The target is elongation factor 1-beta from a Candidatus Woesearchaeota archaeon.

Target sequence: MAGIIITFKVVLESPEVDFEAVKDKVISAIEGYDCDIGNATIEEVAYGIKAIKIIFLMDEKKGGTENLEEKLKEIEGVSSVEVLDVRRAVG

Starting minibinder: PLEFFRQFQFDKKNLPVQVKIMLTIFRDWLEEEAEEEGFYEDYEEIVKILREQIKKLNADQIEKYGLGYYDLADILREAIDEVLANQ

The predicted pose of the binder on its target:
Amino acid sequence: MAGIIITFKVVLESPEVDFEAVKDKVISAIEGYDCDIGNATIEEVAYGIKAIKIIFLMDEKKGGTENLEEKLKEIEGVSSVEVLDVRRAVG
Amino acid sequence: PLEFFRQFQFDKKNLPVQVKIMLTIFRDWLEEEAEEEGFYEDYEEIVKILREQIKKLNADQIEKYGLGYYDLADILREAIDEVLANQ
Repeated sequence: MAGIIITFKVVLESPEVDFEAVKDKVISAIEGYDCDIGNATIEEVAYGIKAIKIIFLMDEKKGGTENLEEKLKEIEGVSSVEVLDVRRAVG
Repeated sequence: PLEFFRQFQFDKKNLPVQVKIMLTIFRDWLEEEAEEEGFYEDYEEIVKILREQIKKLNADQIEKYGLGYYDLADILREAIDEVLANQ
């Protein structure tokens, strides 16, 4: 598969958001978009606000990440989705 | 890139994807920074980290996820040789 490796930063709305629950929903949405998760980590942004930094593999034939970004923004507890990196995968 | 490799851990569920991600990041690092100060020290540390991660895998995991019988460090060395040959 000719793939694109994408890194998202998914910023949570408040310190009170259940990080693990949102992380599970984010992972499920990406996998449901026929993408393969490589890694997901937590990052502190500011003032107790956390973000999920997630890197995944997507088939280049899908054309882009805009639809997936919109799906993630619909998840309760998500403030924003930022694309940190996009690069062509080996292989 | 050193911070990336230190934080990255192989997950038994997604090993082939994780190997592909690591190889891609390593290739791009080589192409972008091969002549930077500290490159060879960083190279040695990254290879050491990757070899330690590979030692945690067993033969069934290596074969099942398409790694074959090659050491991951050998795969990365081939990528390095390719980049250097193109300079």

All structures and outcomes here are model predictions, with no experimental test behind them.

The first variant was K20V, in the binder's second helix, where the lysine lay against target L57 and A89. It was predicted to be a stronger binder and became the incumbent. Valine kept only the L57 contact, and binder Y65 joined it there, while binder I25 eased away from target R87. The short side chain may have given the tyrosine room to approach the leucine.

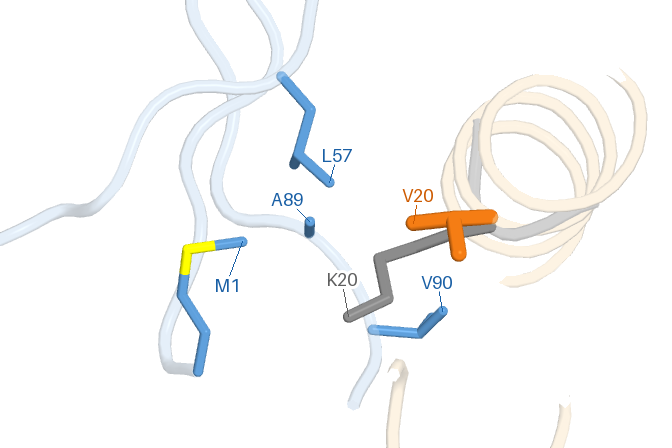
K20V near target M1, L57, A89 and V90, with the old side chain gray, the new one orange and target residues blue. Only one of the repeated predictions is pictured each time, with dashes for its possible hydrogen bonds; a bond that most other predictions lack is treated as absent in the text.

Next came I21M/T24V/Y65F/L67I. I21 rested on target I5 and I55, while T24 touched target I5, R87 and A89 and hydrogen-bonded to the V90 backbone. Y65 met target L57, and L67 grazed target V90. With these swaps, binding would probably be severely compromised. Methionine kept both partners and phenylalanine added target D36, but V24 lost I5 and the hydrogen bond. The missing threonine hydroxyl was a plausible culprit, though no swap was tested alone.

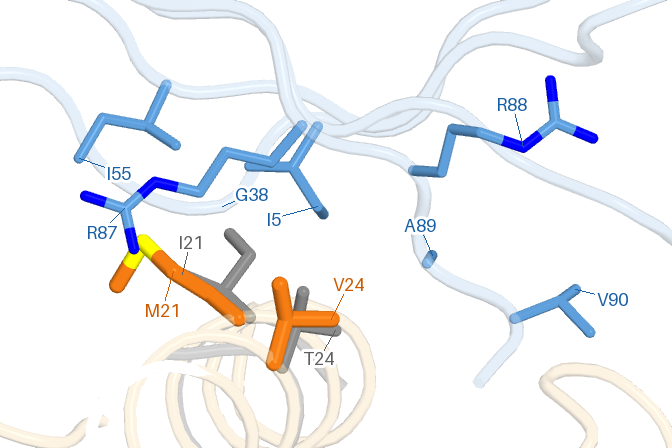
T24V and I21M among target I5, I55, R87, A89 and V90.

N14D/I21T/R27K changed three residues of the second helix. N14 brushed target I37 and G38, I21 covered target I5 and I55, and R27 bonded to the target's R88 backbone and leaned on its V90. Contact with the target was expected to weaken sharply. No reliable bound arrangement emerged, perhaps partly because threonine was too small and polar for the two isoleucines.

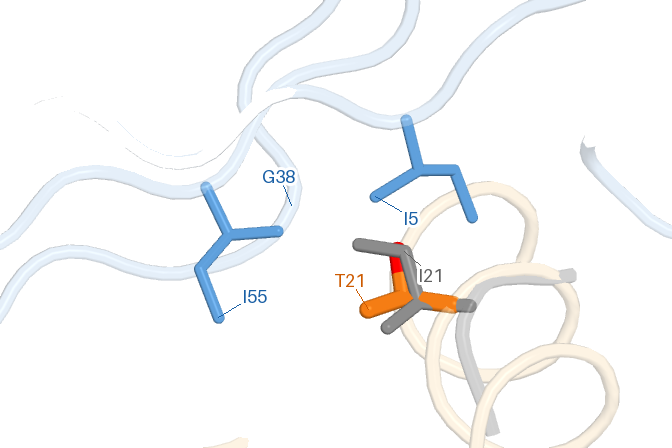
I21T beside target I5, G38 and I55.

R27Y/L67G/Y70Q replaced the same arginine and two loop residues, of which L67 skimmed target V90 and Y70 had no stable partner. This variant was modelled as a much weaker binder. None of the new residues held on to the target, and binder V20 and Y65 both left target L57. Losing the arginine's backbone bond may have contributed, as may the flexibility of glycine.

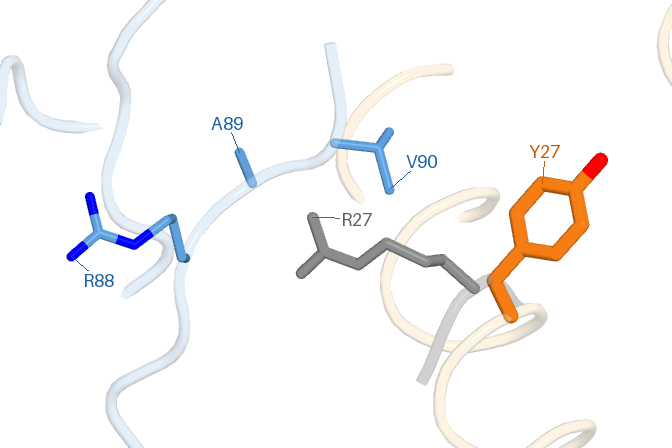
R27Y near target R88, A89 and V90.

In Q18L/I21Q/T24N, the swaps removed Q18, which hydrogen-bonded to the backbone of target G38, along with I21 and T24, which shared target I5. The predictions had binding badly impaired. The complex could not be modelled with confidence. The likely trouble was a chemical mismatch: leucine could not make the glutamine's bond, and two amides now faced a largely nonpolar surface.

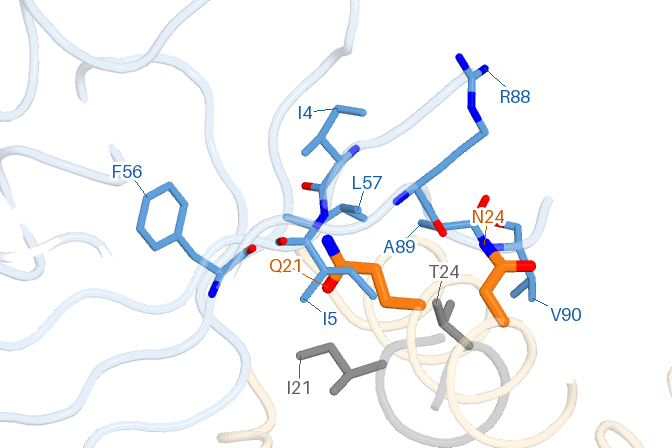
T24N and I21Q laid onto the earlier design's pose, near target I5, L57, A89 and V90.

I25V shortened a second-helix residue that only just reached target R87. Contact with the target was expected to persist essentially unchanged, and the incumbent stayed. Valine grazed the arginine too, so the missing carbon had probably contributed little.

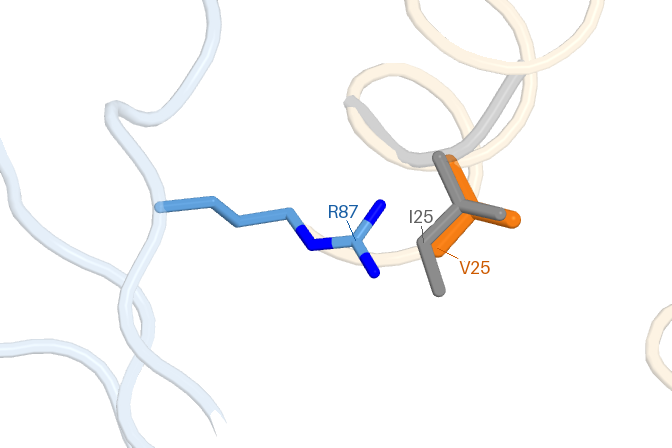
I25V next to target R87.

I21E altered only the isoleucine seated on target I5 and I55. The result was predicted to be a far weaker binder. No dependable pose was found. Burying a carboxylate against hydrocarbon strips away its water without supplying a partner, which probably made glutamate a poor fit here.

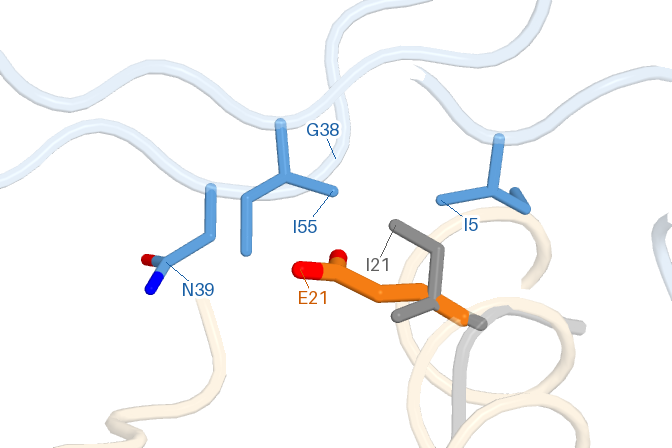
I21E facing target I5, G38, N39 and I55.

L67R put a charge in place of the loop leucine at the fringe of target V90. Binding would probably be compromised by this swap. Arginine found no lasting partner, and binder V20 lost target L57. The leucine may have helped position its neighbours rather than gripping the target itself.

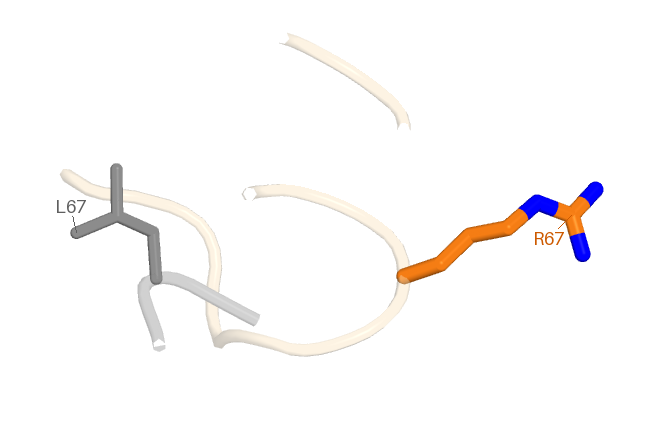
L67R, with the old binder laid onto the new pose and no target residue close enough to draw.

F8Q/V17H/D28Q involved loop residue F8, which lay on target N39, and two helix residues: V17, against target D36 and G38, and D28, in a salt bridge with target R87. The modelled interaction weakened. Histidine bonded to the target's I37 backbone, and binder K13 paired with target E31. However, Q8 scarcely reached N39, Q28 offered R87 only a hydrogen bond, and binder R27 lost its contacts. These losses apparently outweighed the gains.

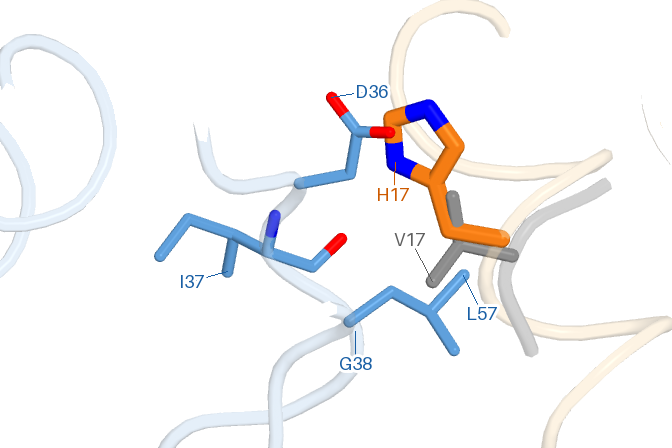
V17H beside target D36, I37, G38 and L57.

V20K/I25F/A34P restored the original lysine and changed two other residues. V20 touched target L57, I25 grazed target R87, and A34 sat in a loop without target contacts. This variant was computed to be a stronger binder and became the incumbent. Lysine now reached both L57 and target V90, bonding to the latter's backbone, and phenylalanine packed on R87. An aromatic ring suits arginine's flat, charged end, and proline may have stiffened the loop, but the credit could not be divided. Since valine had earlier beaten lysine, the preference at position 20 may have depended on its surroundings.

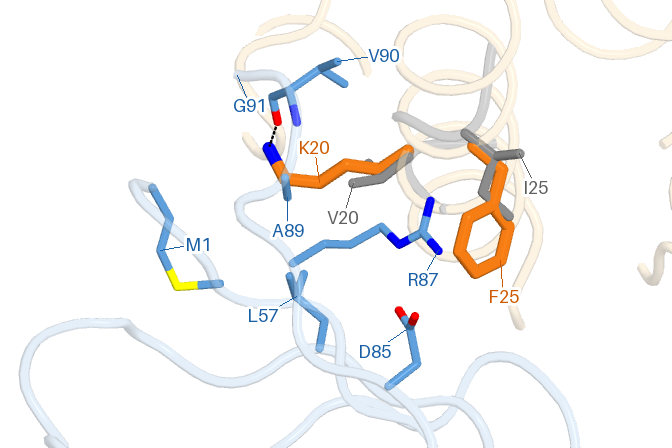
V20K and I25F near target L57, R87, A89 and V90.

W29F shrank a second-helix residue that had no consistent contact with the target. Predicted binding suffered greatly. Phenylalanine made no contact either, but binder K20 shifted from target V90 to A89 and lost its hydrogen bond. The tryptophan may have supported the binder's own fold.

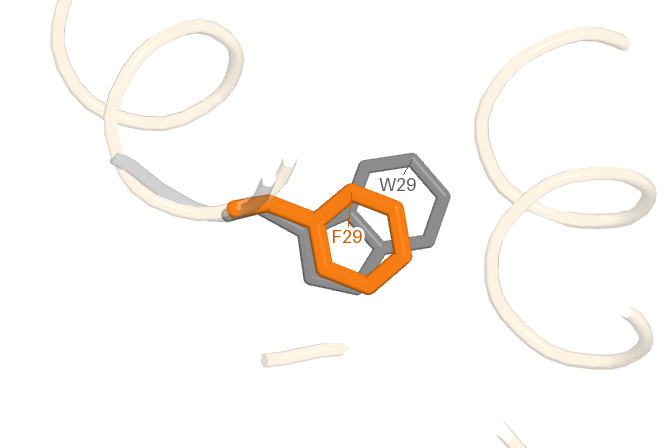
W29F, with no target residue close enough to draw.

Q18V/I21T/R27Q replaced the residues bonded to the target backbone at G38 and R88, plus the isoleucine on target I5 and I55. Contact was expected to weaken greatly. Both hydrogen bonds disappeared, and threonine reached I5 but not I55. Each new residue still touched the target, suggesting that proximity could not substitute for the right reach and chemistry.

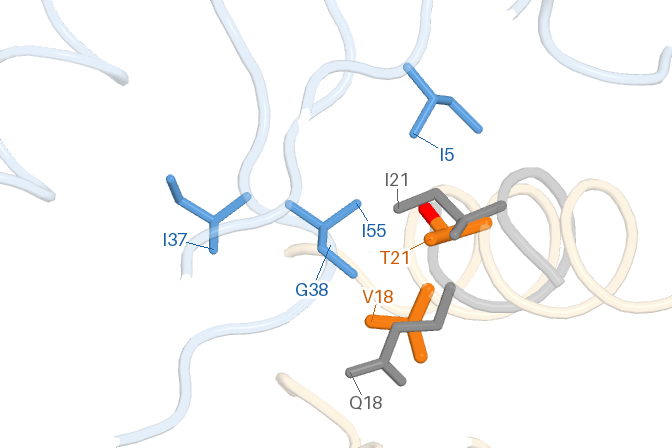
I21T and Q18V near target I5, I37, G38 and I55.

D28W changed only the aspartate paired with target R87. It gave a far weaker binder in the model. Tryptophan lay against the arginine, but the salt bridge was gone, as was the bond from binder R27 to target R88. Packing apparently could not replace charge pairing at this position.

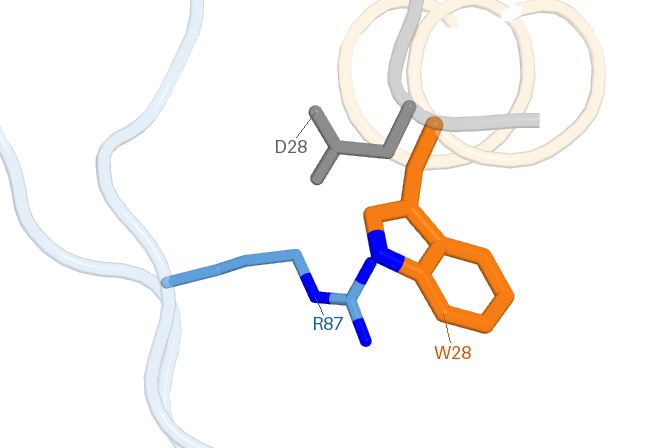
D28W against target R87.

F4Y/Q18I/K20G/R27E altered F4, a first-helix residue on target I55, together with Q18, K20 and R27, which bonded to the target backbone at G38, V90 and R88, respectively. Binding would probably be heavily compromised. Tyrosine kept I55, but all three bonds vanished, along with the one from binder T24 to V90. That probably loosened the helix's hold, and glycine may also have destabilized the helix itself.

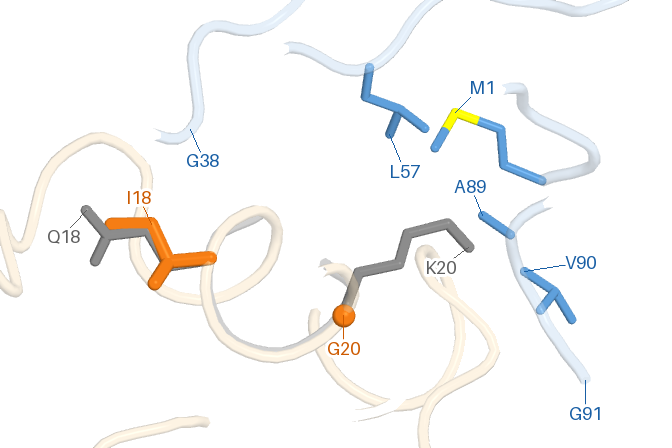
K20G and Q18I near target G38, L57, A89 and V90.

E44K/G66A/A73D/I75S lay outside the second helix. Only loop residue G66 approached the target, skimming its terminal G91. Contact was expected to strengthen, and this variant became the incumbent. Alanine packed on G91, while the other three new residues stayed clear of the target. The added methyl group may have filled a gap, although indirect effects of the other swaps could not be excluded.

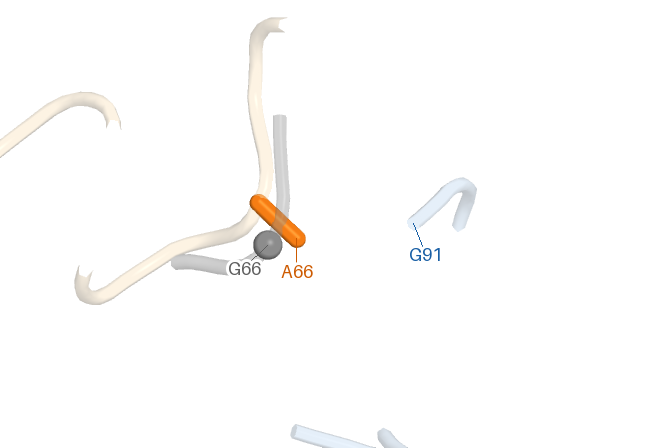
G66A beside target G91.

K13S removed a second-helix lysine that by then formed a salt bridge with target E31. The variant was predicted to be a weaker binder. Serine made no stable contact, and binder Q9, Y65 and Y69 lost target N39, L57 and V90, respectively. A short, neutral residue presumably could not tether this edge of the interface.

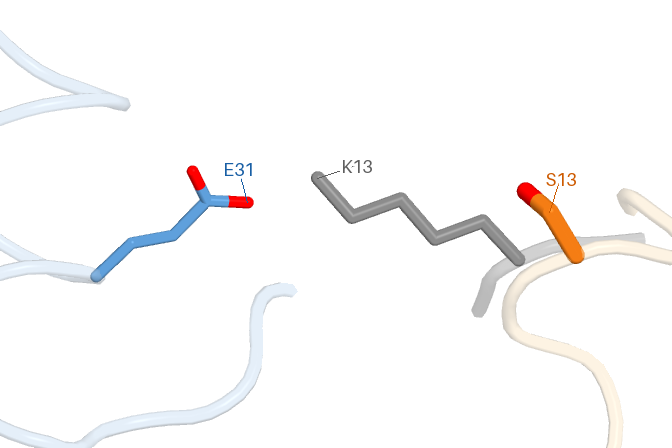
K13S near target E31.

Y43R changed a third-helix residue with no regular target partner. Predicted binding was about the same, so the incumbent remained. Arginine also stayed off the target. A few contacts elsewhere dropped out, including the bridge from binder K13 to target E31, so that bridge alone may not have explained the K13S result.

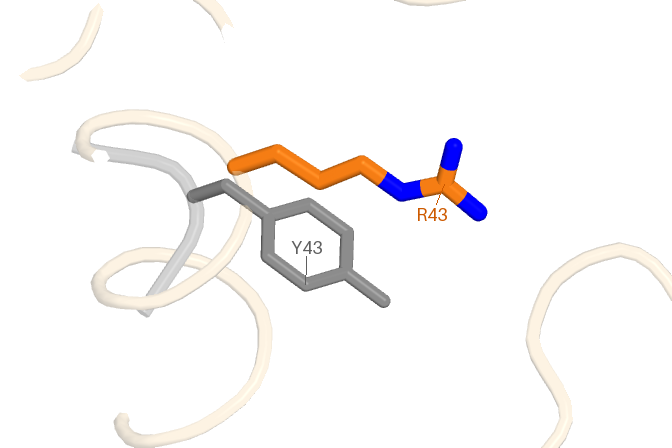
Y43R, with no target residue near enough to show.

D28R/K64N/A66I replaced the partner of target R87, a fourth-helix lysine grazing target M1, and the alanine on target G91. The computed interaction weakened markedly. R28 brought a positive charge up against R87, I66 lost G91, and binder T24 and R27 lost their bonds to the target backbone. N64 still grazed M1. Repulsion was a likely contributor, though it was not isolated.

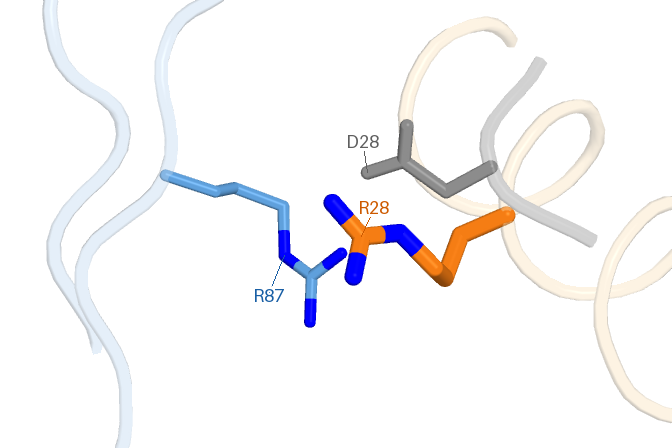
D28R next to target R87.

D28E kept the negative charge that paired with target R87 but lengthened the side chain by one carbon. It was modelled as a weaker binder. Glutamate hardly touched the arginine, and binder Y65 and Y69 lost contacts with target L57, V90 and G91. The salt bridge seemed to depend on length as well as charge.

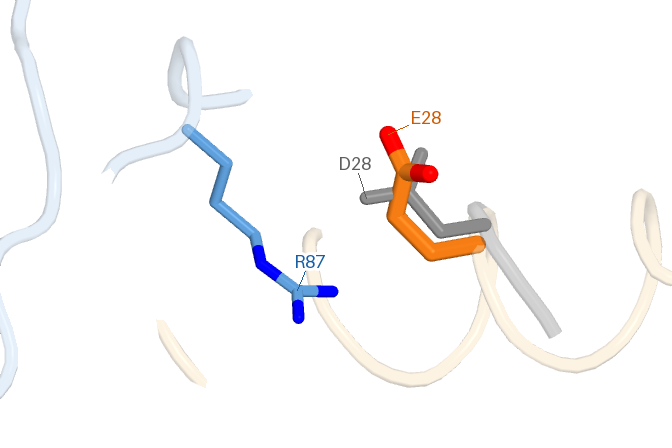
D28E near target R87.

The best design overall carried I25F/A34P/E44K/G66A/A73D/I75S, with position 20 back to lysine. It was predicted to bind far better than the starting design, through a confidently modelled interface.

Final sequence: PLEFFRQFQFDKKNLPVQVKIMLTFFRDWLEEEPEEEGFYEDYKEIVKILREQIKKLNADQIEKYALGYYDLDDSLREAIDEVLANQ

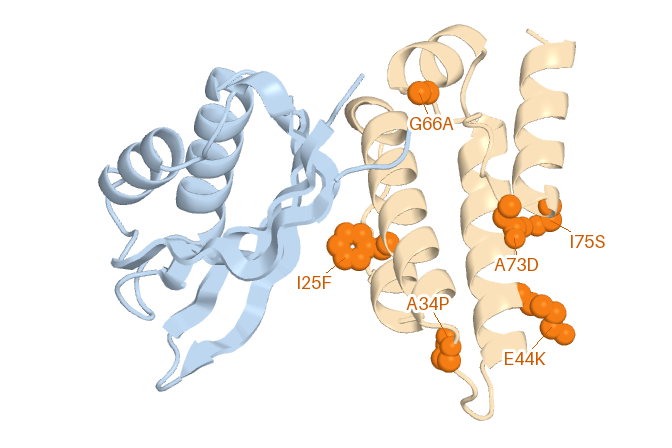
The final complex, with the target pale blue, the binder pale orange and side chains that differ from the start as orange spheres.

The predictions favored a binder whose second helix carried most of the interface, with a nonpolar I21 on target I5 and I55 and a short, acidic D28 paired with target R87. Around these, they favored side chains able to hydrogen-bond to the target's backbone: Q18 to G38, T24 to V90 and R27 to R88, although these three were only ever changed alongside other swaps. Position 20 accommodated valine or lysine against target L57. At the edges, the favored design kept a positive K13 near target E31, aromatic F25 on target R87, small A66 on target G91, and Y65 and Y69 against target L57 and V90.

The predictions argued against polar or charged residues at binder position 21, and against a longer, neutral or positive residue at 28. They also favored leaving binder W29 and L67 alone, even though these made little or no direct contact with the target.